# Mutating an antibody Fv against a DUF3224 protein

The target was a DUF3224 domain-containing protein from Verrucomicrobiota, possibly a single domain of it.

Target sequence: MNIDLSNPDGQGIFAITAIQHKGQVMTAHMEGKVEGYGLVRLTHDYEHISNVGHDGRSGGTVSGTAEAILDNGGVVSTPHMGTFTRDGGKMTVYFTDYVTNGDFNFVRFEVDLISKSSNVSFWSLK

Starting heavy (HC) and light (LC) variable domains, each numbered sequentially: VH: QVQLQQSGADLVRPGASVKLSCTASGFIFTRLILHWVKQRPEQGLEWIGRIQLGLGTTKYAPKFQDKATLTADTSSNTAYLQLSSLTSEDTAVYYCGRGQYRPSWGQGTTLTVSS VL: DIVMTQSQKLMSTSVGDRVSITCKASQIVGQYLAWYQQKPGQSPKPLIYLLNKRHTGVPDRFTGSGSGTDFTLTINNVQSDDLADYFCLQQYSDPYTFGAGTKLELK

This is the structural model for those sequences.
């Protein structure tokens, strides 16, 4: 199985609906429509490992959960765990998920904190 | 790279049913979404519905709810559009597309319903 | 159903021009807006998805823009190969609906 990063299996857009800061953790709430999953709502906690990187970027860990309401009205959910890099108001986030329906995905978020939006791309691993 | 190959042109009588096919060459992910679209010269493009291949979950536009049935056979990588109780209004080109927001389309199947 | 209106049915242009094709939705569709190109005898070709993202192989002279209900496909430096019908499509709410199309032709 090959992953072609230029050709994701699915995409979507999230709006960032809230951001909270508690200590070194930034919590973001997002919602949007995602291909194959319908309406998705998620919470991500971003915790920085360092204050400033060598090239002016920072990074750390992401954790969270997501819940999707499918076309048939069913509900599925998944934990999210991974890592991110941040350059000012933009973040690139990578994680995998294992959805309660058995889907297994490699996921990339491209987050824009200024415009309060997030582009998601995912690749099916199973 | 996945390619969509649709069945050839078909000529059928009013009142009959027809089953149009759309075969993906290469690997099919059971999570793929296939869309079907109808095009008539005077009526433009109309979305019929979509099917999620692995689960068989379907969604139909209301005007096609009683006309169209979407099915799939994951062992043969083939999706089907069945049209029932055919009338002249069903004469059109039918396209299948892979994906939801950025689909790749097949070449189209021309269906002619003529008495 | 969300009605997609392309008020210009026909637009005349010259090679090298910049043209803007508009599309208006009867309800807010946000970023769930796509643009398609179709030439006679061919399948519709996707150009733009999710408002402003180019489909594979689409030149960067095609740009999508807009917000809410008002959307624009801009073609910079029009080429003879760009002479076609152009359709918008909303994918916000089922059923998905297409605009009636705008034909781009050479002066």
């Amino acid at each position: 199985m090959n992953i072609d990063l230029s050709n994701p299996d699915g995409q979507g857009i999230f709006a960032i609906t809230a951001i909270q800061h508690k200590g070194q953790v930034m919590t973001a709430h997002m919602e949007g429509k995602v291909e194959g999953y319908g309406l998705v709502r998620l919470t991500h906690d971003y915790e920085h490992i360092s204050n400033v990187g060598h090239d002016g970027r920072s990074g750390g860990t992401v954790s969270g959960t997501a819940e999707a309401i499918l076309d048939n009205g069913g509900v599925v959910s998944t934990p999210h765990m991974g890592t991110f890099t941040r350059d000012g108001g933009k973040m690139t986030v990578y994680f995998t998920d294992y959805v309660t329906n058995g889907d297994f995905n490699f996921v990339r978020f491209e987050v824009d904190l200024i415009s309060k939006s997030s582009n998601v791309s995912f690749w099916s691993l199973k | 790279q996945v390619q969509l190959q649709q069945s050839g042109a078909d000529l059928v009588r009013p009142g009959a049913s027809v089953k149009l096919s759309c075969t993906a060459s290469g690997f099919i992910f059971t999570r793929l979404i296939l869309h079907w679209v109808k095009q008539r010269p005077e009526q433009g493009l109309e979305w019929i519905g979509r099917i999620q291949l692995g689960l068989g979950t379907t969604k139909y536009a209301p005007k096609f709810q009683d006309k169209a049935t979407l099915t799939a056979d994951t062992s043969s990588n083939t999706a089907y559009l069945q049209l029932s109780s055919l009338t002249s209004e069903d004469t059109a080109v039918y396209y299948c597309g892979r994906g939801q927001y950025r689909p790749s389309w097949g070449q189209g199947t021309t269906l002619t319903v003529s008495s | 159903d969300i009605v997609m209106t392309q008020s210009q049915k026909l637009m005349s242009t010259s090679v090298g021009d910049r043209v803007s094709i508009t599309c208006k939705a009867s309800q807010i569709v946000g970023q769930y807006l796509a643009w398609y190109q179709q030439k006679p005898g061919q399948s519709p070709k996707p150009l733009i998805y999710l408002l402003n993202k180019r489909h594979t192989g689409v030149p960067d002279r095609f740009t999508g823009s807009g917000s809410g209900t008002d959307f624009t496909l801009t073609i910079n430096n029009v080429q003879s190969d760009d002479l076609a019908d152009y359709f918008c499509l909303q994918q916000y709410s089922d059923p998905y609906t297409f605009g009636a199309g705008t034909k781009l032709e050479l002066k």

All structures and binding effects here were computed, and none was tested experimentally.

## Trial 1: HC 31 and 102

With tyrosine in place of HC Arg31 and glutamine in place of HC Arg102, the variant was predicted to bind far worse than the parent sequence. Arg31 had formed a salt bridge with target Asp103 and hydrogen bonds to Tyr37, Asn105 and Ser124, while Arg102 had bonded to target Asn7 and Pro8. The variant could not be placed reliably, so either loss might have been responsible.

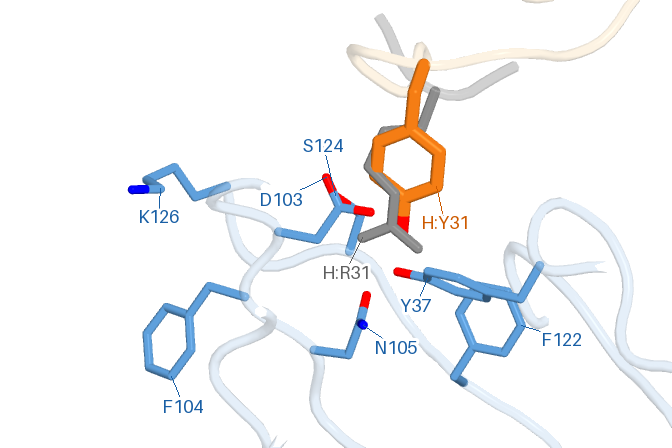
Tyrosine (orange) in place of HC Arg31 (gray), overlaid on the parent's pose near target Tyr37, Asp103 and Asn105 (blue). The close-ups each come from a single predicted structure, whose polar contacts are dashed; the text counts only contacts that most of the models share.

## Trial 2: LC 50 and 53

With phenylalanine in place of LC Leu50 and glutamine in place of LC Lys53, the binder was expected to bind more tightly. Leucine had touched only target Ile13, whereas the ring stretched across Gln11, Gly12 and Ile13. Glutamine kept the hydrogen bond to target Asn119. Broader coverage plausibly helped, and both mutations were carried forward.

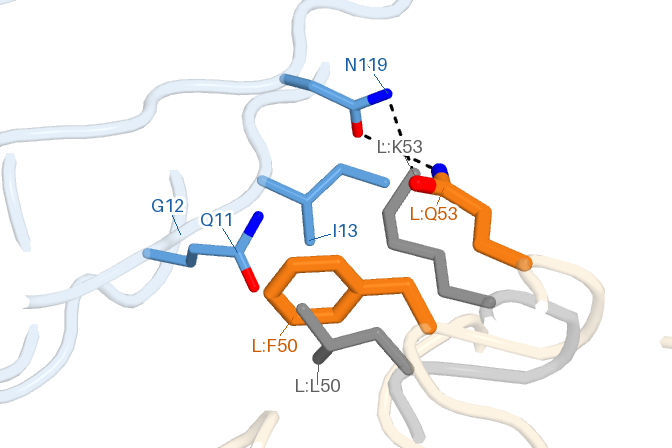
Phenylalanine at LC 50 and glutamine at LC 53, with target Gln11, Gly12, Ile13 and Asn119.

## Trial 3: HC 33, LC 49 and 92

The sequence containing phenylalanine in place of HC Ile33, asparagine in place of LC Tyr49 and aspartate in place of LC Tyr92 bound more tightly in the model. Aspartate kept a backbone hydrogen bond to target Lys33 and added a salt bridge. Phenylalanine lay against target Gly36, as isoleucine had, while framework position 49 lost touch with target Gln11. Credit could not be divided, and all three were kept.

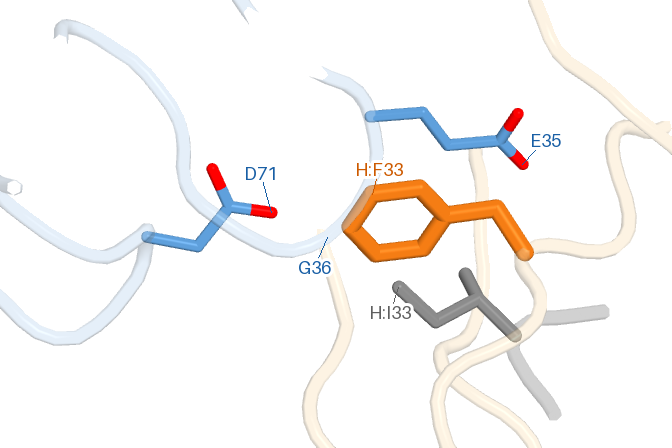
Phenylalanine at HC 33 beside target Glu35, Gly36 and Asp71.

## Trial 4: HC 31 and LC 93

Next to the parent sequence, a variant with lysine in place of HC Arg31 and aspartate in place of LC Ser93 was predicted to bind about equally well. Lysine stayed against target Asp103 without the salt bridge, and hydrogen-bonded to Asn105 and Ser124 but not Tyr37. Position 93 only grazed target Lys33 either way. Neither mutation was kept.

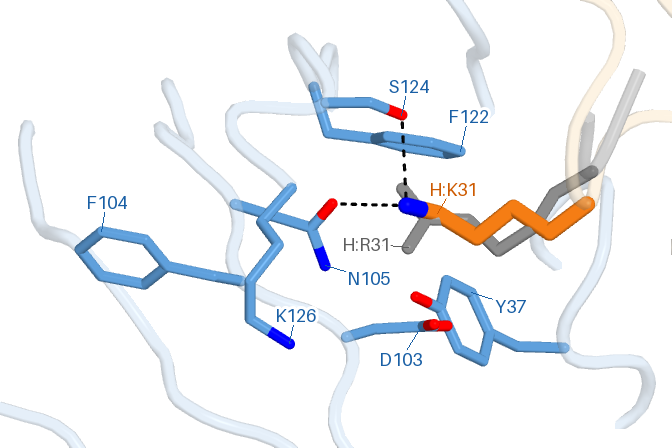
Lysine at HC 31 near target Tyr37, Asp103, Asn105 and Ser124.

## Trial 5: HC 59 and 98, LC 53

With glutamine in place of HC Lys59, lysine in place of HC Arg98 and asparagine in place of LC Gln53, binding was expected to weaken. Lys98 gained a salt bridge to target Asp9, and Asn53 still bonded to target Asn119. However, position 59 lost its faint contact with target Asp71, and LC Tyr32 its bond to the target's Ile13 backbone. A new charge pair did not guarantee a gain, and the parent sequence stayed.

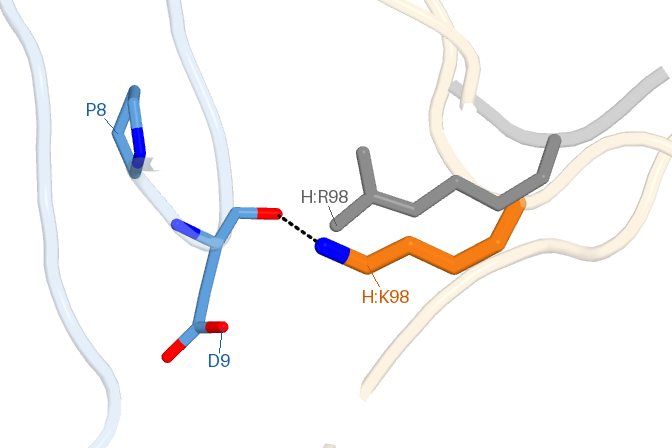
Lysine at HC 98 beside target Pro8 and Asp9.

## Trial 6: HC 32 and LC 49

The sequence containing phenylalanine in place of HC Leu32 and tyrosine in place of LC Asn49 was predicted to bind more tightly. Leucine had hardly reached the target, but the ring settled against its Asp9, Glu35 and Phe122. The restored Tyr49 made no lasting contact, suggesting that the ring mattered more.

The pose also shifted. HC Ile28 met target Ser124 and Leu125, and HC Arg31 traded its Asp103 salt bridge for a bond to the target's Glu35 backbone. This became the parent sequence.

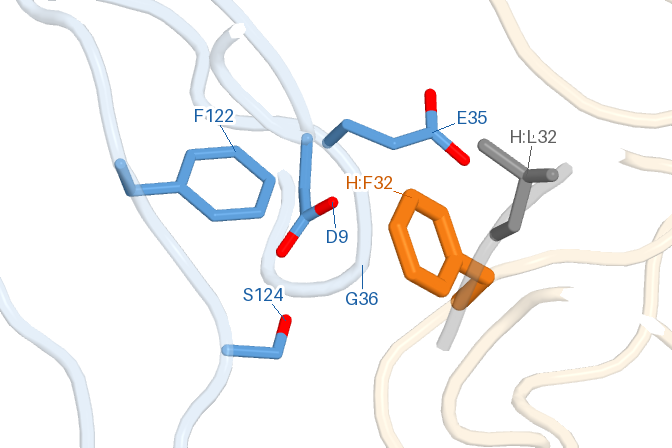
Phenylalanine at HC 32 among target Asp9, Glu35 and Phe122.

## Trial 7: HC 28 and 59, LC 93

A variant with glycine in place of HC Ile28, arginine in place of HC Lys59 and tyrosine in place of LC Ser93 was predicted to bind far worse than the parent sequence. Glycine, having no side chain, gave up contact with target Ser124, Leu125 and Lys126, the likeliest cost. Arg59 stayed against target Asp71, and Tyr93 found no steady partner. HC Arg31 returned to target Asp103. The variant was dropped.

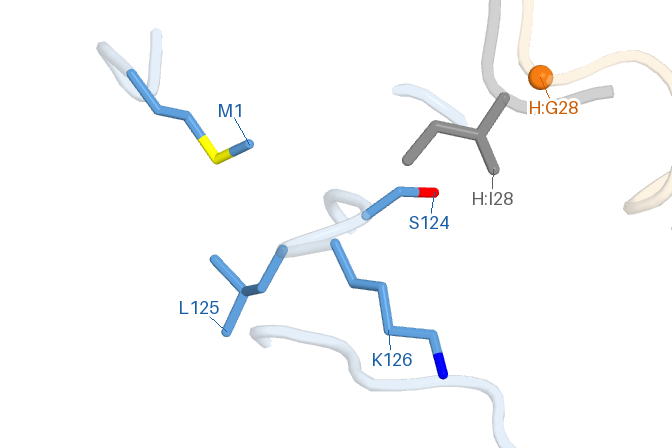
Glycine at HC 28 opposite target Ser124, Leu125 and Lys126.

## Trial 8: HC 28 and LC 50

With valine in place of both HC Ile28 and LC Phe50, the binder was expected to bind less tightly. Val28 reached target Ser124 but no longer Leu125 or Lys126, and Val50 touched target Ile13 instead of Gln11. Valine may have been too short at either site, and the parent sequence remained.

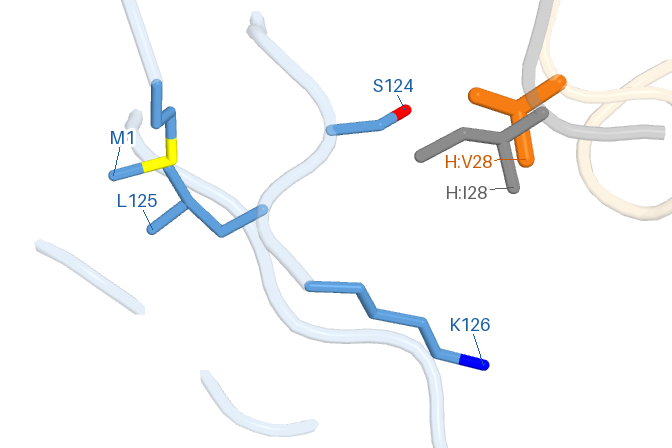
Valine at HC 28 near target Ser124, Leu125 and Lys126.

## Trial 9: LC 92 and 93

The sequence containing leucine in place of LC Asp92 and aspartate in place of LC Ser93 bound much more loosely in the model and was set aside. The backbone bond from position 92 to target Lys33 survived, and position 93 remained peripheral, so local contacts explained little. Since Asp93 had appeared in a neutral variant, suspicion fell on leucine, which removed a negative charge beside that lysine.

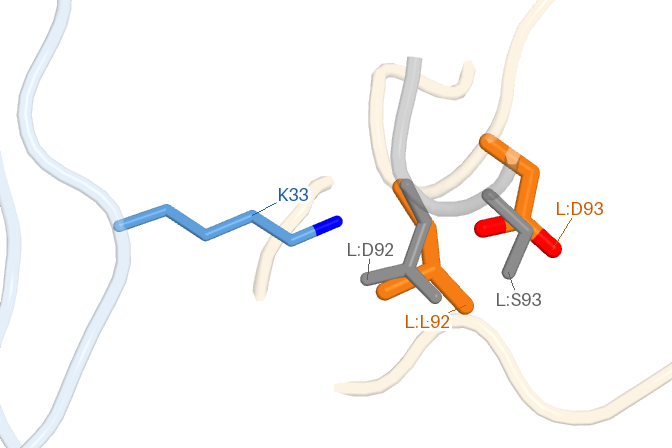
Leucine at LC 92 and aspartate at LC 93 beside target Lys33.

## Trial 10: HC 59 and 101

Next to the parent sequence, a variant with methionine in place of HC Lys59 and tryptophan in place of HC Tyr101 was predicted to bind far worse. Tyrosine had lain along target Pro8 through Gln11. The larger ring contacted Gln11 and Lys33 instead, perhaps fitting that stretch poorly. Methionine still touched target Asp71 but offered no complementary charge. Both were discarded.

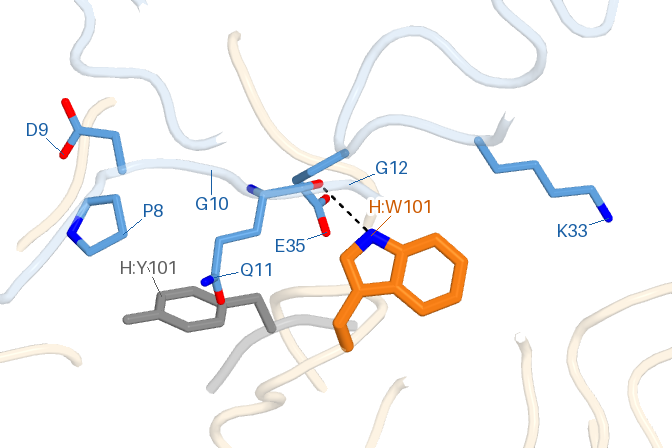
Tryptophan at HC 101 with target Pro8 through Gly12 and Lys33.

## Trial 11: HC 33 and 101

With histidine in place of HC Phe33 and tryptophan in place of HC Tyr101, binding was expected to be much weaker. Phenylalanine had covered target Glu35 through Gly38, where glycines leave backbone accessible to a flat ring. Histidine exchanged that for a hydrogen bond to target Asp71, while tryptophan again abandoned target Pro8 through Gly10. The parent sequence was retained.

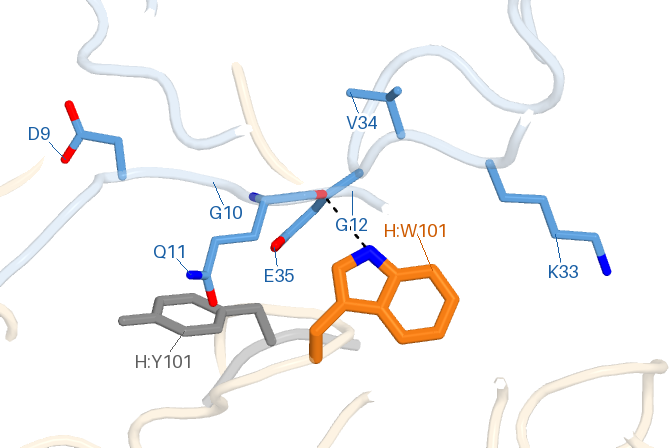
Tryptophan at HC 101 near target Gln11, Gly12, Lys33 and Glu35.

## Trial 12: HC 31 and 103, LC 31

The sequence containing lysine in place of HC Arg31, leucine in place of HC Pro103 and glycine in place of LC Gln31 was predicted to bind much more loosely, and was not kept. Lysine paired with target Asp103, leaving Glu35, Tyr37 and Phe122. Glycine nearly lost target Ile13, and the pose shifted. Position 103 had no steady contact, though removing proline could have reshaped CDR-H3. Lysine had been tolerated in an earlier pose, so its share was uncertain.

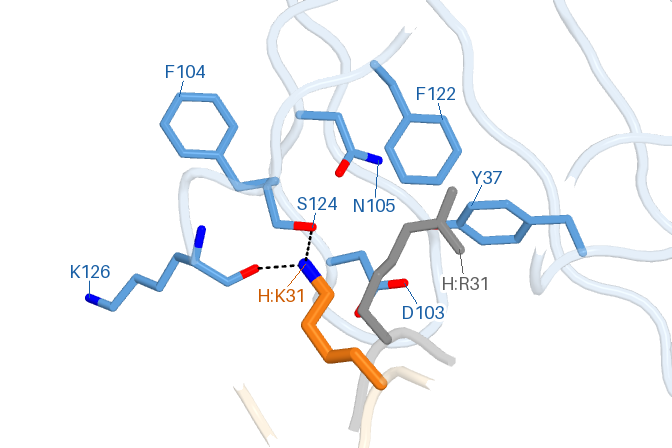
Lysine at HC 31 near target Asp103, Ser124 and Lys126.

## Trial 13: HC 28 and 32

A variant with valine in place of HC Ile28 and histidine in place of HC Phe32 was predicted to bind worse than the parent sequence, which stayed. Valine only brushed target Ser124, and the smaller, more polar histidine lost target Glu35 and Phe122. Both changes thinned the CDR-H1 contact surface, probably explaining the decline.

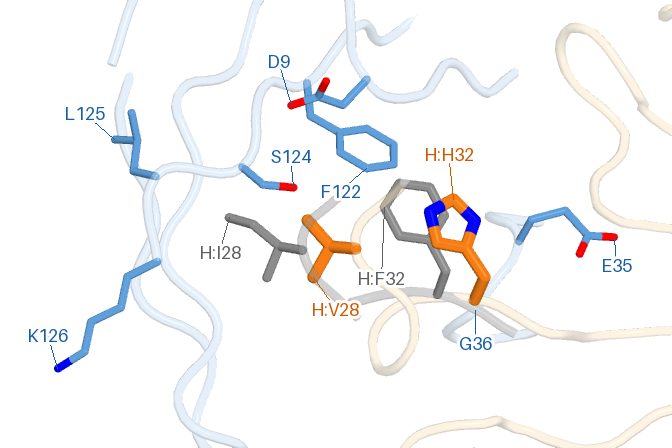
Histidine at HC 32 and valine at HC 28, with target Asp9, Glu35, Phe122 and Ser124.

## Trial 14: HC 31 and 101

With glycine in place of HC Arg31 and proline in place of HC Tyr101, the binder was expected to bind far less tightly. The side chains that had reached target Tyr37 and Phe122 and lined Pro8 through Gln11 were gone, and proline may also have distorted the loop. No dependable pose emerged, and the variant was dropped.

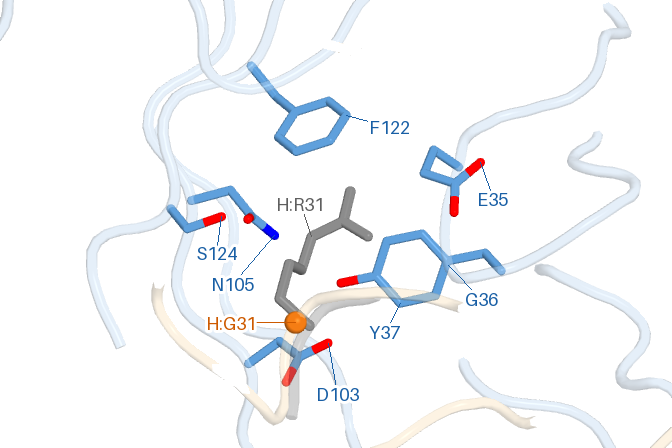
Glycine at HC 31, overlaid on the parent's pose near target Glu35, Tyr37, Asn105 and Phe122.

## Trial 15: HC 59, 99 and 101

The sequence containing alanine in place of HC Lys59, glutamine in place of HC Gly99 and phenylalanine in place of HC Tyr101 bound more loosely in the model. Alanine still touched target Asp71, and glutamine made no stable contact. Phenylalanine, lacking only tyrosine's hydroxyl, left target Pro8 through Gly10 and sat against Gln11, Gly12 and Glu35, though neighboring Gln99 might have moved it. None was kept.

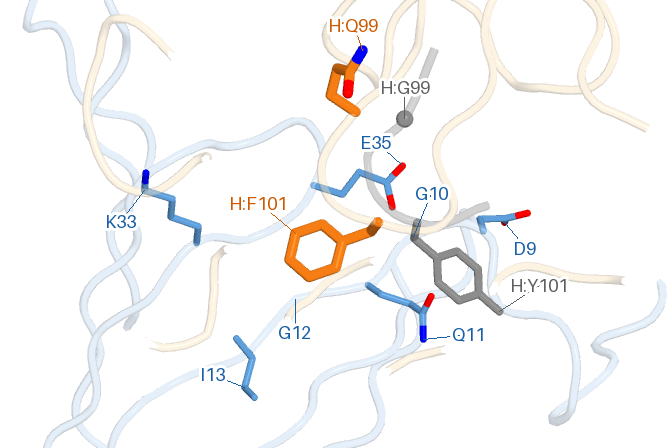
Phenylalanine at HC 101 and glutamine at HC 99, near target Gln11, Gly12 and Glu35.

## Trial 16: HC 32 and 101

Next to the parent sequence, a variant with methionine in place of HC Phe32 and arginine in place of HC Tyr101 was predicted to bind far worse, and was discarded. Both rings had bordered target Asp9, and flexible chains may have covered that surface poorly. Without a trustworthy pose, this remained conjecture.

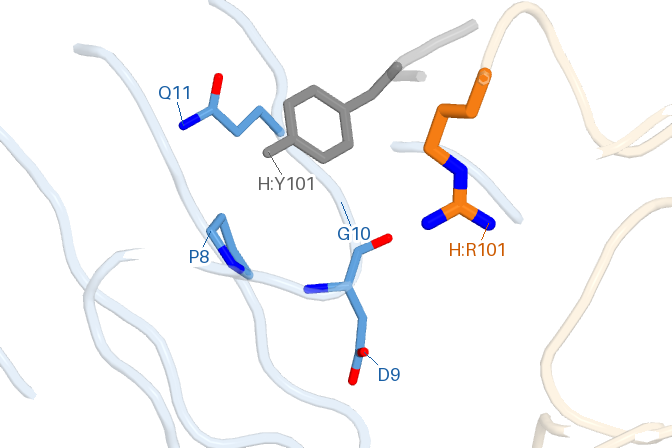
Arginine at HC 101, overlaid on the parent's pose beside target Pro8 through Gln11.

## Trial 17: HC 33 and 100

With serine in place of HC Phe33 and lysine in place of HC Gln100, binding was expected to be much weaker. The complex could not be modeled with confidence. Gln100 had only skimmed target Glu35, so losing the ring over Glu35 through Gly38 seemed the likelier cause. The parent sequence stayed.

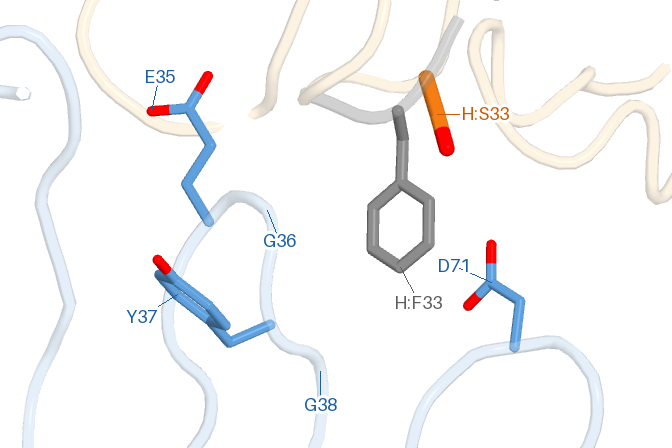
Serine at HC 33 opposite target Glu35, Gly36, Tyr37 and Gly38.

## What this target wants from a binder

The best design came from trial 6 and was predicted to bind far better than the start, with a confidently modeled interface. It carried HC Phe32 and Phe33 and LC Phe50, Gln53 and Asp92.

Final sequence: VH: QVQLQQSGADLVRPGASVKLSCTASGFIFTRFFLHWVKQRPEQGLEWIGRIQLGLGTTKYAPKFQDKATLTADTSSNTAYLQLSSLTSEDTAVYYCGRGQYRPSWGQGTTLTVSS VL: DIVMTQSQKLMSTSVGDRVSITCKASQIVGQYLAWYQQKPGQSPKPLIYFLNQRHTGVPDRFTGSGSGTDFTLTINNVQSDDLADYFCLQQDSDPYTFGAGTKLELK

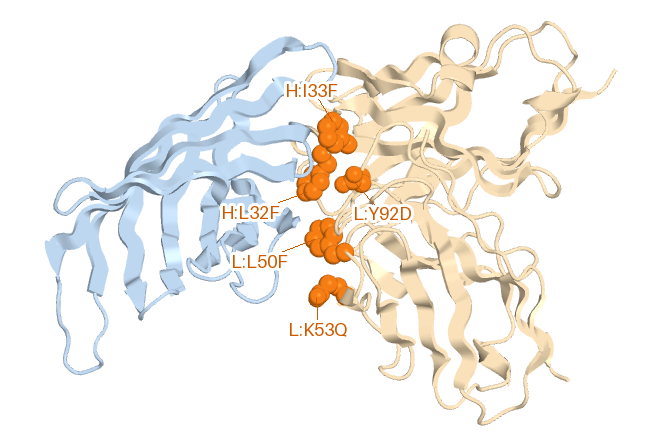
The final complex, with the target pale blue, the binder pale orange and the side chains that differ from the start as orange spheres.

The predictions favored aromatic rings along the target's glycine-rich stretches: HC Phe33 over Glu35 through Gly38, HC Tyr101 along Pro8 through Gln11, and LC Phe50 at Gln11. HC Phe32 linked target Asp9, Glu35 and Phe122, while HC Ile28 supplied hydrophobic reach to the target's C-terminus.

Polar residues complemented these in the models. HC Arg31 bonded to target Glu35 and Asn105, HC Arg50 paired with target Asp71, and LC Asp92 sat beside target Lys33.

The predictions disfavored shrinking HC 28, giving up phenylalanine at HC 32 or 33, putting leucine at LC 92, and every replacement tried for HC Tyr101, even aromatic ones. Extra salt bridges were no dependable guide, since the one from HC 31 to target Asp103 returned in many variants predicted to be weaker. Because mutations always came in groups, each of these preferences remains an inference.